Engineer: The target is a DUF4296 domain-containing protein from Catalimonadaceae.

Target sequence: MRNLVIYFLIICFTGFACNTPDELIQRPANLLSKKQMTSLLIDLHLAEAKMSYTNVRSADSLEMLYRNYEYAIFEEHGVTDSAYFRSYEYYLDHMEQMEEIYTAVVDSFSVMNSQEKAKDLEIANR

Starting binder: MSEALIRAAIDNAFERIDEIFERLEELSKNNPDGPEIVKAVREAFPSTYHSSKDDIDSLFHALRELFSLIRYVLKR

A model of the two together, with the target as the first chain:
Amino acid sequence: MRNLVIYFLIICFTGFACNTPDELIQRPANLLSKKQMTSLLIDLHLAEAKMSYTNVRSADSLEMLYRNYEYAIFEEHGVTDSAYFRSYEYYLDHMEQMEEIYTAVVDSFSVMNSQEKAKDLEIANR
Amino acid sequence: MSEALIRAAIDNAFERIDEIFERLEELSKNNPDGPEIVKAVREAFPSTYHSSKDDIDSLFHALRELFSLIRYVLKR
């Protein structure tokens, strides 16, 4: 146990630098752009949020509903689920780009929230 | 679209950031200061999230602060 854990940690650390094997964190052939990932993540997070408002209580029915949202979103964006998941894993290892993506996602939610507050104020002032 | 739905979407984004934290911890082991910086980021993130949970603008600023710290750890 001691030697296996030490070797695993050392290999991970020494593999981070310029000597990281390319095939572990390779750019996938169908890598989604940062803009595509941003648009997908906005829709996926909204779909996940919608799941908390459903009154479907069967675990099998909830899973099927979520998969339907997910596939509809992928189809709307013209992407496959494998392209999305491989791109997500790539950006997890390229944190500067992941930061740009999630900053844009959060900026979009901030704009949406400001627009909803403006609508509420407009209604209240009528 | 409702403000409650937008807040729930931001909460889901914070859950995805937990996966990013796990990846940051793996990557930070190559940085001599990495473990201390990751500890500081984890301490700042839960405290900021709890204090600004009902204020979406404050949650947005907490997310930007978190990603700034992640970028700092990865560049060292």

Analyst: All structures and binding changes here come from a model's prediction of each variant's interface, not from measurement.

Engineer: The first trial changes the binder's E to P at position 3, I to T at position 6 and E to D at position 19. What happens?

Analyst: Binder E3 sits near the like-charged target D120, I6 rests against target F109, M112, N113 and E116, and E19 hydrogen-bonds to target Y88. The variant scores below the start and is dropped. It has no reliable pose, though a less hydrophobic position 6 could contribute.

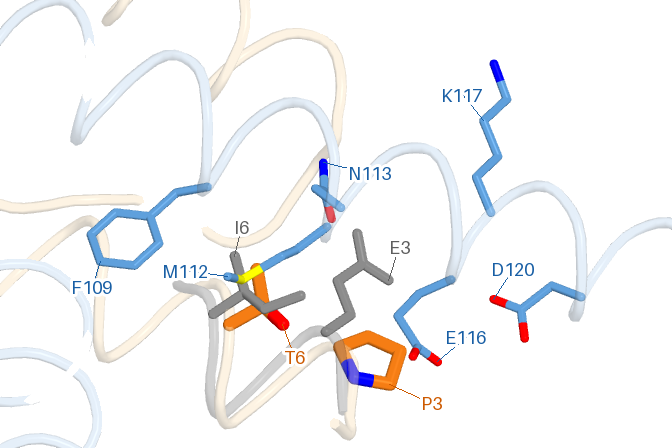
I to T at position 6 and E to P at position 3 near target F109, M112 and D120, with old side chains gray, new ones orange and target residues blue. Only one of the repeated predictions is pictured each time, with dashes for its possible hydrogen bonds; the text counts only contacts that most of the models share.

Engineer: What about L to A at position 5?

Analyst: Binder L5, on helix 1, nestles against target L46, A49 and K50. The substitution is predicted to weaken binding. The new placement is uncertain, but a lone methyl group probably cannot fill the space leucine occupies.

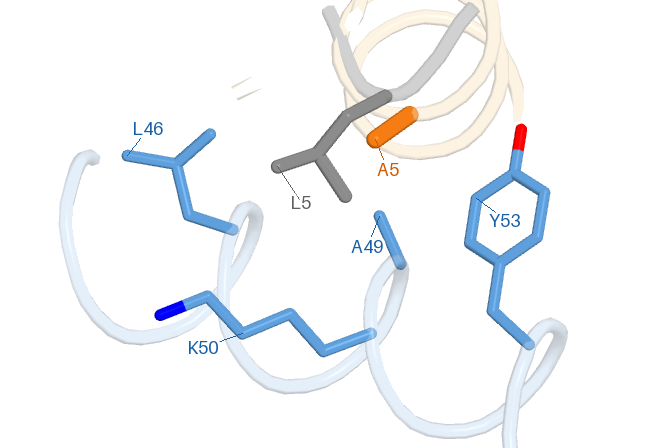
L to A at position 5, laid onto the earlier pose, beside target L46, A49, K50 and Y53.

Engineer: And I to V at position 20, L to A at position 27 and F to N at position 60?

Analyst: Binder I20 and L27 meet target M95, with I20 also reaching target Y102, while binder F60 on helix 3 touches target V106. This comes out behind the start in the prediction. No dependable pose emerges, and since all three remove hydrophobic surface, any could be responsible.

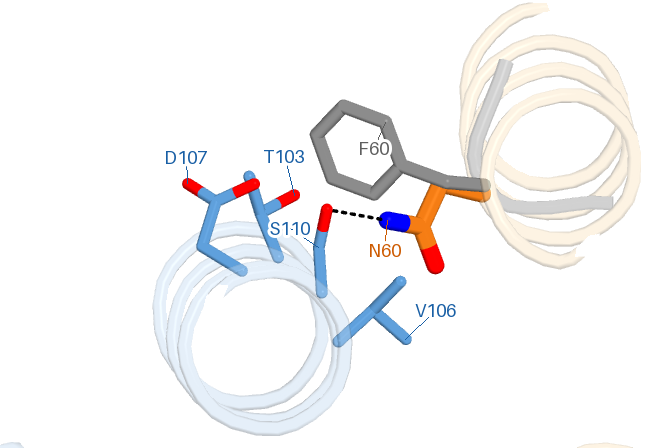
F to N at position 60, with target T103, V106, D107 and S110.

Engineer: How do A to I at position 13 and R to T at position 16 fare?

Analyst: Both old residues touch target H45, and binder R16 forms a salt bridge with target E48. The pair scores above the start and becomes the best design so far. Binder I13 spans target H45, Y102 and F109, and T16 meets target Y102. Fuller packing against these rings plausibly outweighs the lost bridge, though neither substitution is isolated.

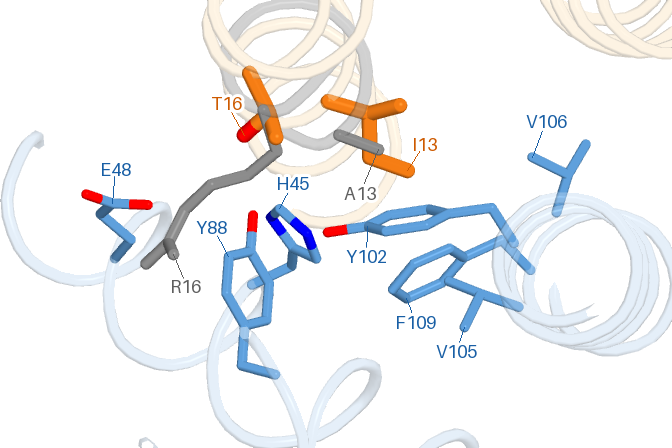
A to I at position 13 and R to T at position 16, with target H45, E48, Y102 and F109.

Engineer: On that design, what about I to V at position 20 with F to Y at position 60?

Analyst: Binder I20 contacts target M95 and Y102, and F60 now lies along target F109, S110 and N113. The pair is predicted to destabilize the complex greatly. The binder shifts, with V20 keeping only target M95 and Y60 moving to target V106, and binder R64 loses its salt bridge to target D107. Either the shorter chain or the added hydroxyl may upset the fit.

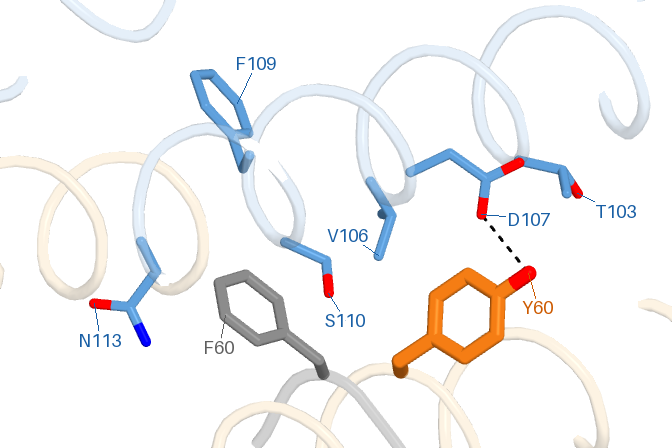
F to Y at position 60, among target V106, D107, F109, S110 and N113.

Engineer: Next, F to L at position 60 and L to K at position 63?

Analyst: Binder F60 has those same three partners, and L63 leans on target V106. The variant scores below the best design so far. Binder L60 touches target V106 and S110, and K63 still reaches target V106. A charged group beside that hydrophobic residue may be costly, but the two effects cannot be separated.

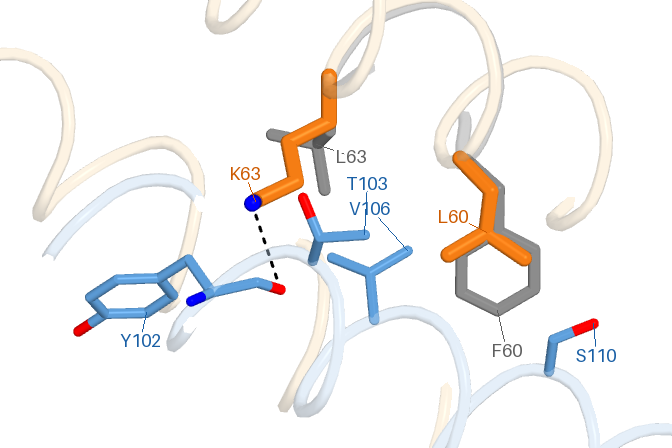
F to L at position 60 and L to K at position 63 near target V106 and S110, with the old binder laid onto the new pose.

Engineer: What do A to T at position 8 and L to F at position 27 do?

Analyst: Binder A8 faces target A49, and L27 touches target D93 and M95. Together the substitutions are predicted to weaken binding. Binder T8 keeps its partner, but F27 finds no lasting contact, so perhaps the rigid ring fits less readily than leucine.

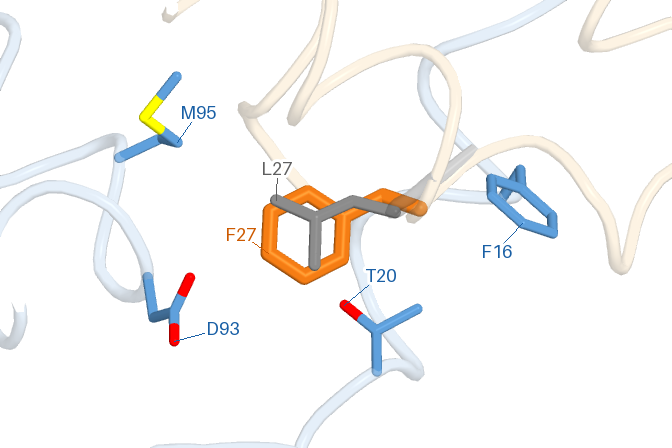
L to F at position 27 near target D93 and M95, with the old binder laid onto the new pose.

Engineer: And I to T at position 6, A to I at position 8 and T to I at position 16?

Analyst: Position 6 contacts target M112 and N113, position 8 target A49, and position 16 target Y102. This trial comes out far behind in the prediction. Without a trustworthy pose, lost hydrophobic packing at position 6 and crowding at position 8 are only guesses.

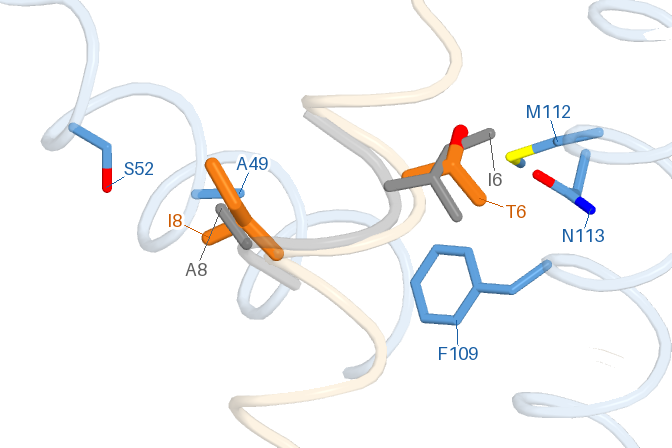
I to T at position 6 and A to I at position 8, with target A49, S52, M112 and N113.

Engineer: What about R to V at position 23 and R to Q at position 64?

Analyst: Binder R23 forms salt bridges with target E89 and D93 while lying against target L92 and M95. Binder R64 pairs with target D107 and hydrogen-bonds to target S110. The variant scores below the best design so far. Binder V23 keeps the packing and Q64 hydrogen-bonds to target D107, so the lost charge pairs are the likely cost.

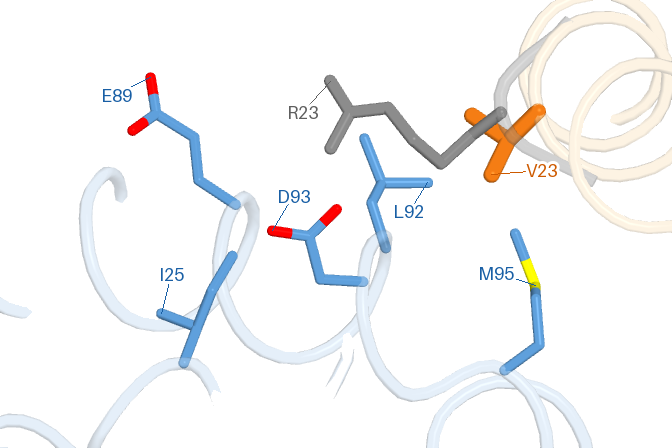
R to V at position 23, with target E89, L92, D93 and M95.

Engineer: How does I to H at position 56 do alone?

Analyst: Binder I56 rests on target N113. The substitution is predicted to destabilize the complex. Histidine keeps that contact and adds a hydrogen bond to the same residue, while binder F67 loses target V106. The contacts do not clearly explain the result.

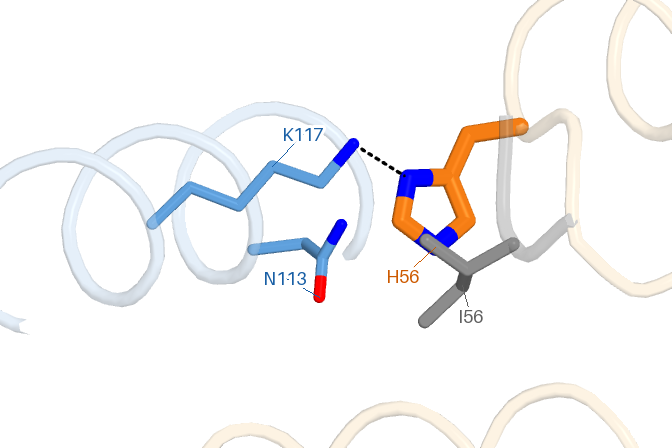
I to H at position 56, beside target N113 and K117.

Engineer: And N to S at position 12?

Analyst: Binder N12 rests on target E48. This is predicted to strengthen binding greatly, and serine joins I13 and T16 in the best design so far. It touches and hydrogen-bonds to both target H45 and E48. The shorter side chain probably places its hydroxyl at a comfortable distance from this polar pair.

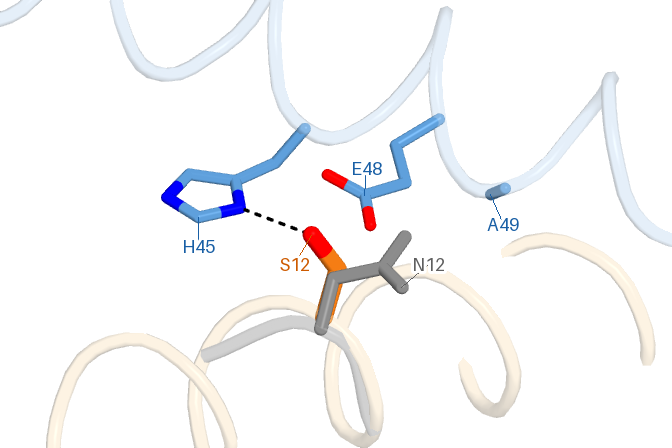
N to S at position 12, beside target H45, E48 and A49.

Engineer: What follows from M to Y at position 1, L to W at position 5 and R to F at position 23?

Analyst: Binder M1 touches target L46 and M112, L5 meets target L46, A49, K50 and Y53, and R23 engages target L92, D93 and M95. The variant scores far below the best design so far. Binder Y1 and W5 keep their partners, but F23 holds none. That hints at position 23 and its lost salt bridge, although the other bulky rings may contribute.

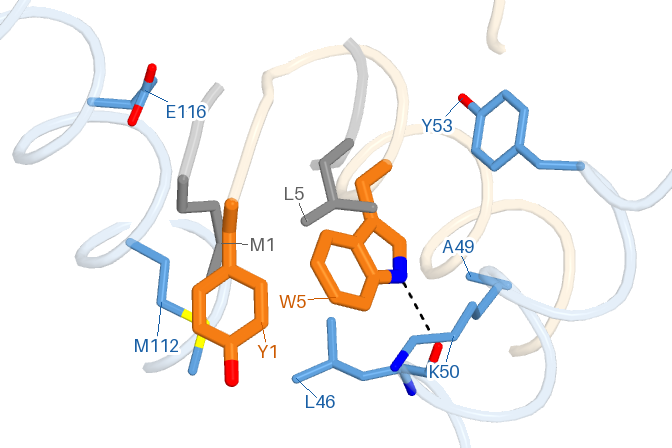
L to W at position 5 and M to Y at position 1, with target L46, A49, K50, Y53 and M112.

Engineer: Then F to I at position 60 with S to A at position 68?

Analyst: Binder F60 covers target V106, F109, S110 and N113, while S68 only grazes target E99. The pair comes out behind in the prediction. Binder I60 keeps just target V106 and S110, A68 has no stable partner, and binder S12 loses its hydrogen bond to target E48. These losses may matter when too little offsets them.

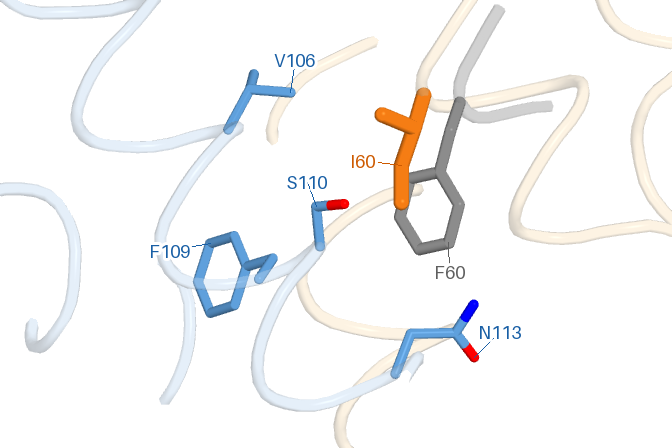
F to I at position 60, with target V106, F109, S110 and N113.

Engineer: What about E to D at position 3 and I to L at position 70?

Analyst: Binder E3 just brushes target N113, and I70 sits against target M95 and E99. The prediction is a greatly destabilized complex. Binder D3 lies near the like-charged target D120, and L70 makes no consistent contact. Repulsion, lost packing or both could explain why such conservative substitutions cost so much.

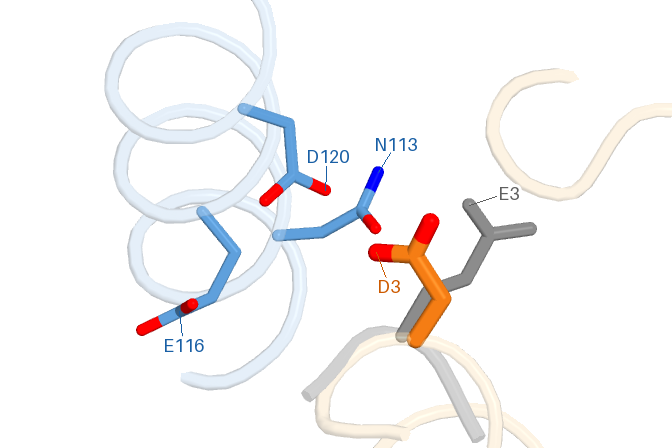
E to D at position 3, with target N113, E116 and D120.

Engineer: And A to P at position 4, F to I at position 60 and F to L at position 67?

Analyst: The backbone of binder A4 hydrogen-bonds to target Y53, F60 covers target V106, F109, S110 and N113, and binder F67 touches target Y102 and V106. This scores above the best design so far, and all three substitutions carry forward. Binder P4 keeps the hydrogen bond and adds packing against target Y53, while I60 retains only target S110 and L67 only target Y102. Binder D57 gains a hydrogen bond to target N113 and R71 a salt bridge to target E100, though S12 again loses its bond to target E48.

Proline suits a helix's first turn and often stacks on aromatic rings, so it may help. Because I60 also appears in a losing variant, the gain more likely involves position 4 or 67, but neither is isolated.

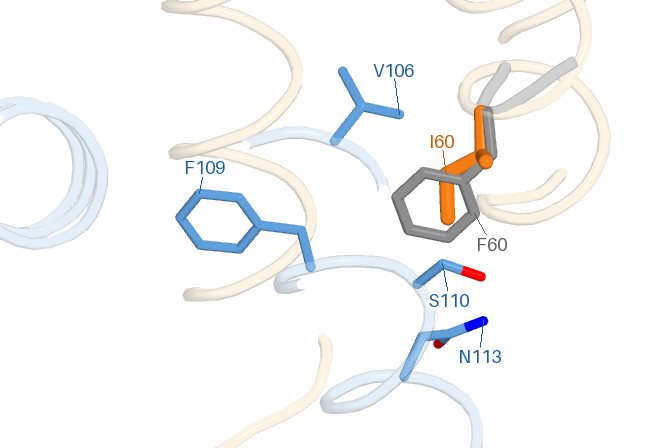
F to I at position 60, beside target V106, F109, S110 and N113.

Engineer: How about M to Q at position 1?

Analyst: Binder M1, ahead of helix 1, touches target L46. The variant comes out about level in the prediction, so methionine stays. Glutamine makes no persistent contact, suggesting that this terminal packing contributes little.

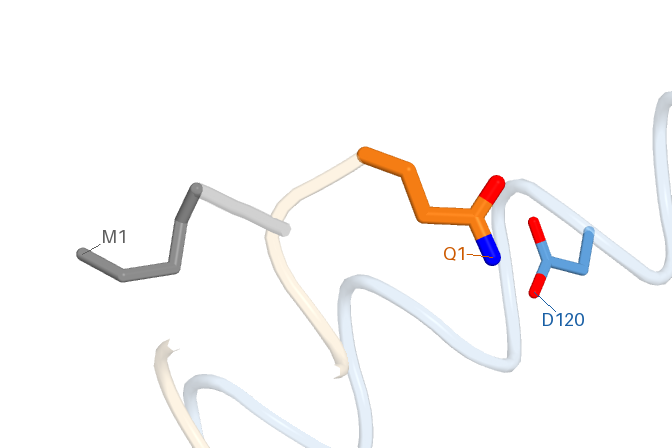
M to Q at position 1 with target D120, the old binder laid onto the new pose.

Engineer: And I to M at position 70?

Analyst: Binder I70 still contacts target M95 and E99. Predicted binding is essentially unchanged, so isoleucine stays. Methionine keeps both partners and adds target M98, but binder R71 loses its bridge to target E100. Gains and losses may cancel.

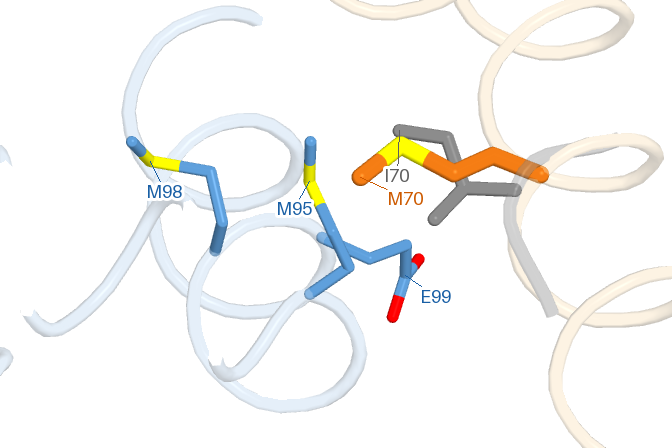
I to M at position 70, with target M95, M98 and E99.

Engineer: Which design is best overall?

Analyst: The one combining A to P at position 4, N to S at position 12, A to I at position 13, R to T at position 16, F to I at position 60 and F to L at position 67. It scores far above the start, with a confidently predicted interface.

Final binder: MSEPLIRAAIDSIFETIDEIFERLEELSKNNPDGPEIVKAVREAFPSTYHSSKDDIDSLIHALRELLSLIRYVLKR

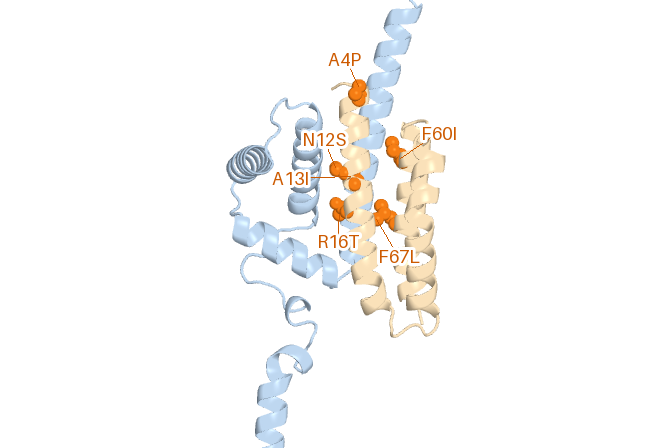
The whole final complex, with the target pale blue, the binder pale orange and side chains that differ from the start as orange spheres.

Engineer: What does this target want from a binder?

Analyst: The predictions favor a hydrophobic face on helices 1 and 3, supported by well-placed polar groups. Single substitutions give the clearest evidence: a small hydroxyl at position 12 beside target H45 and E48, leucine over alanine at position 5 against target L46 and A49, and isoleucine over histidine at position 56.

Combined substitutions suggest a branched hydrophobe at position 13 among target H45, Y102 and F109, threonine at 16, proline at 4 and leucine at 67. They also favor keeping aliphatic side chains at positions 20, 27 and 70 around target M95, at 6 against target M112 and at 63 against target V106. Arginines at 23, 64 and 71 complement acidic target residues, including D93, D107 and E100. Position 60 can take isoleucine in suitable company.

The predictions argue against trimming that hydrophobic face, putting a charge into it, giving up the arginines at 23 and 64, or placing aromatic rings at 23 or 27, though each warning rests on grouped substitutions. An extra contact alone does not guarantee stronger predicted binding.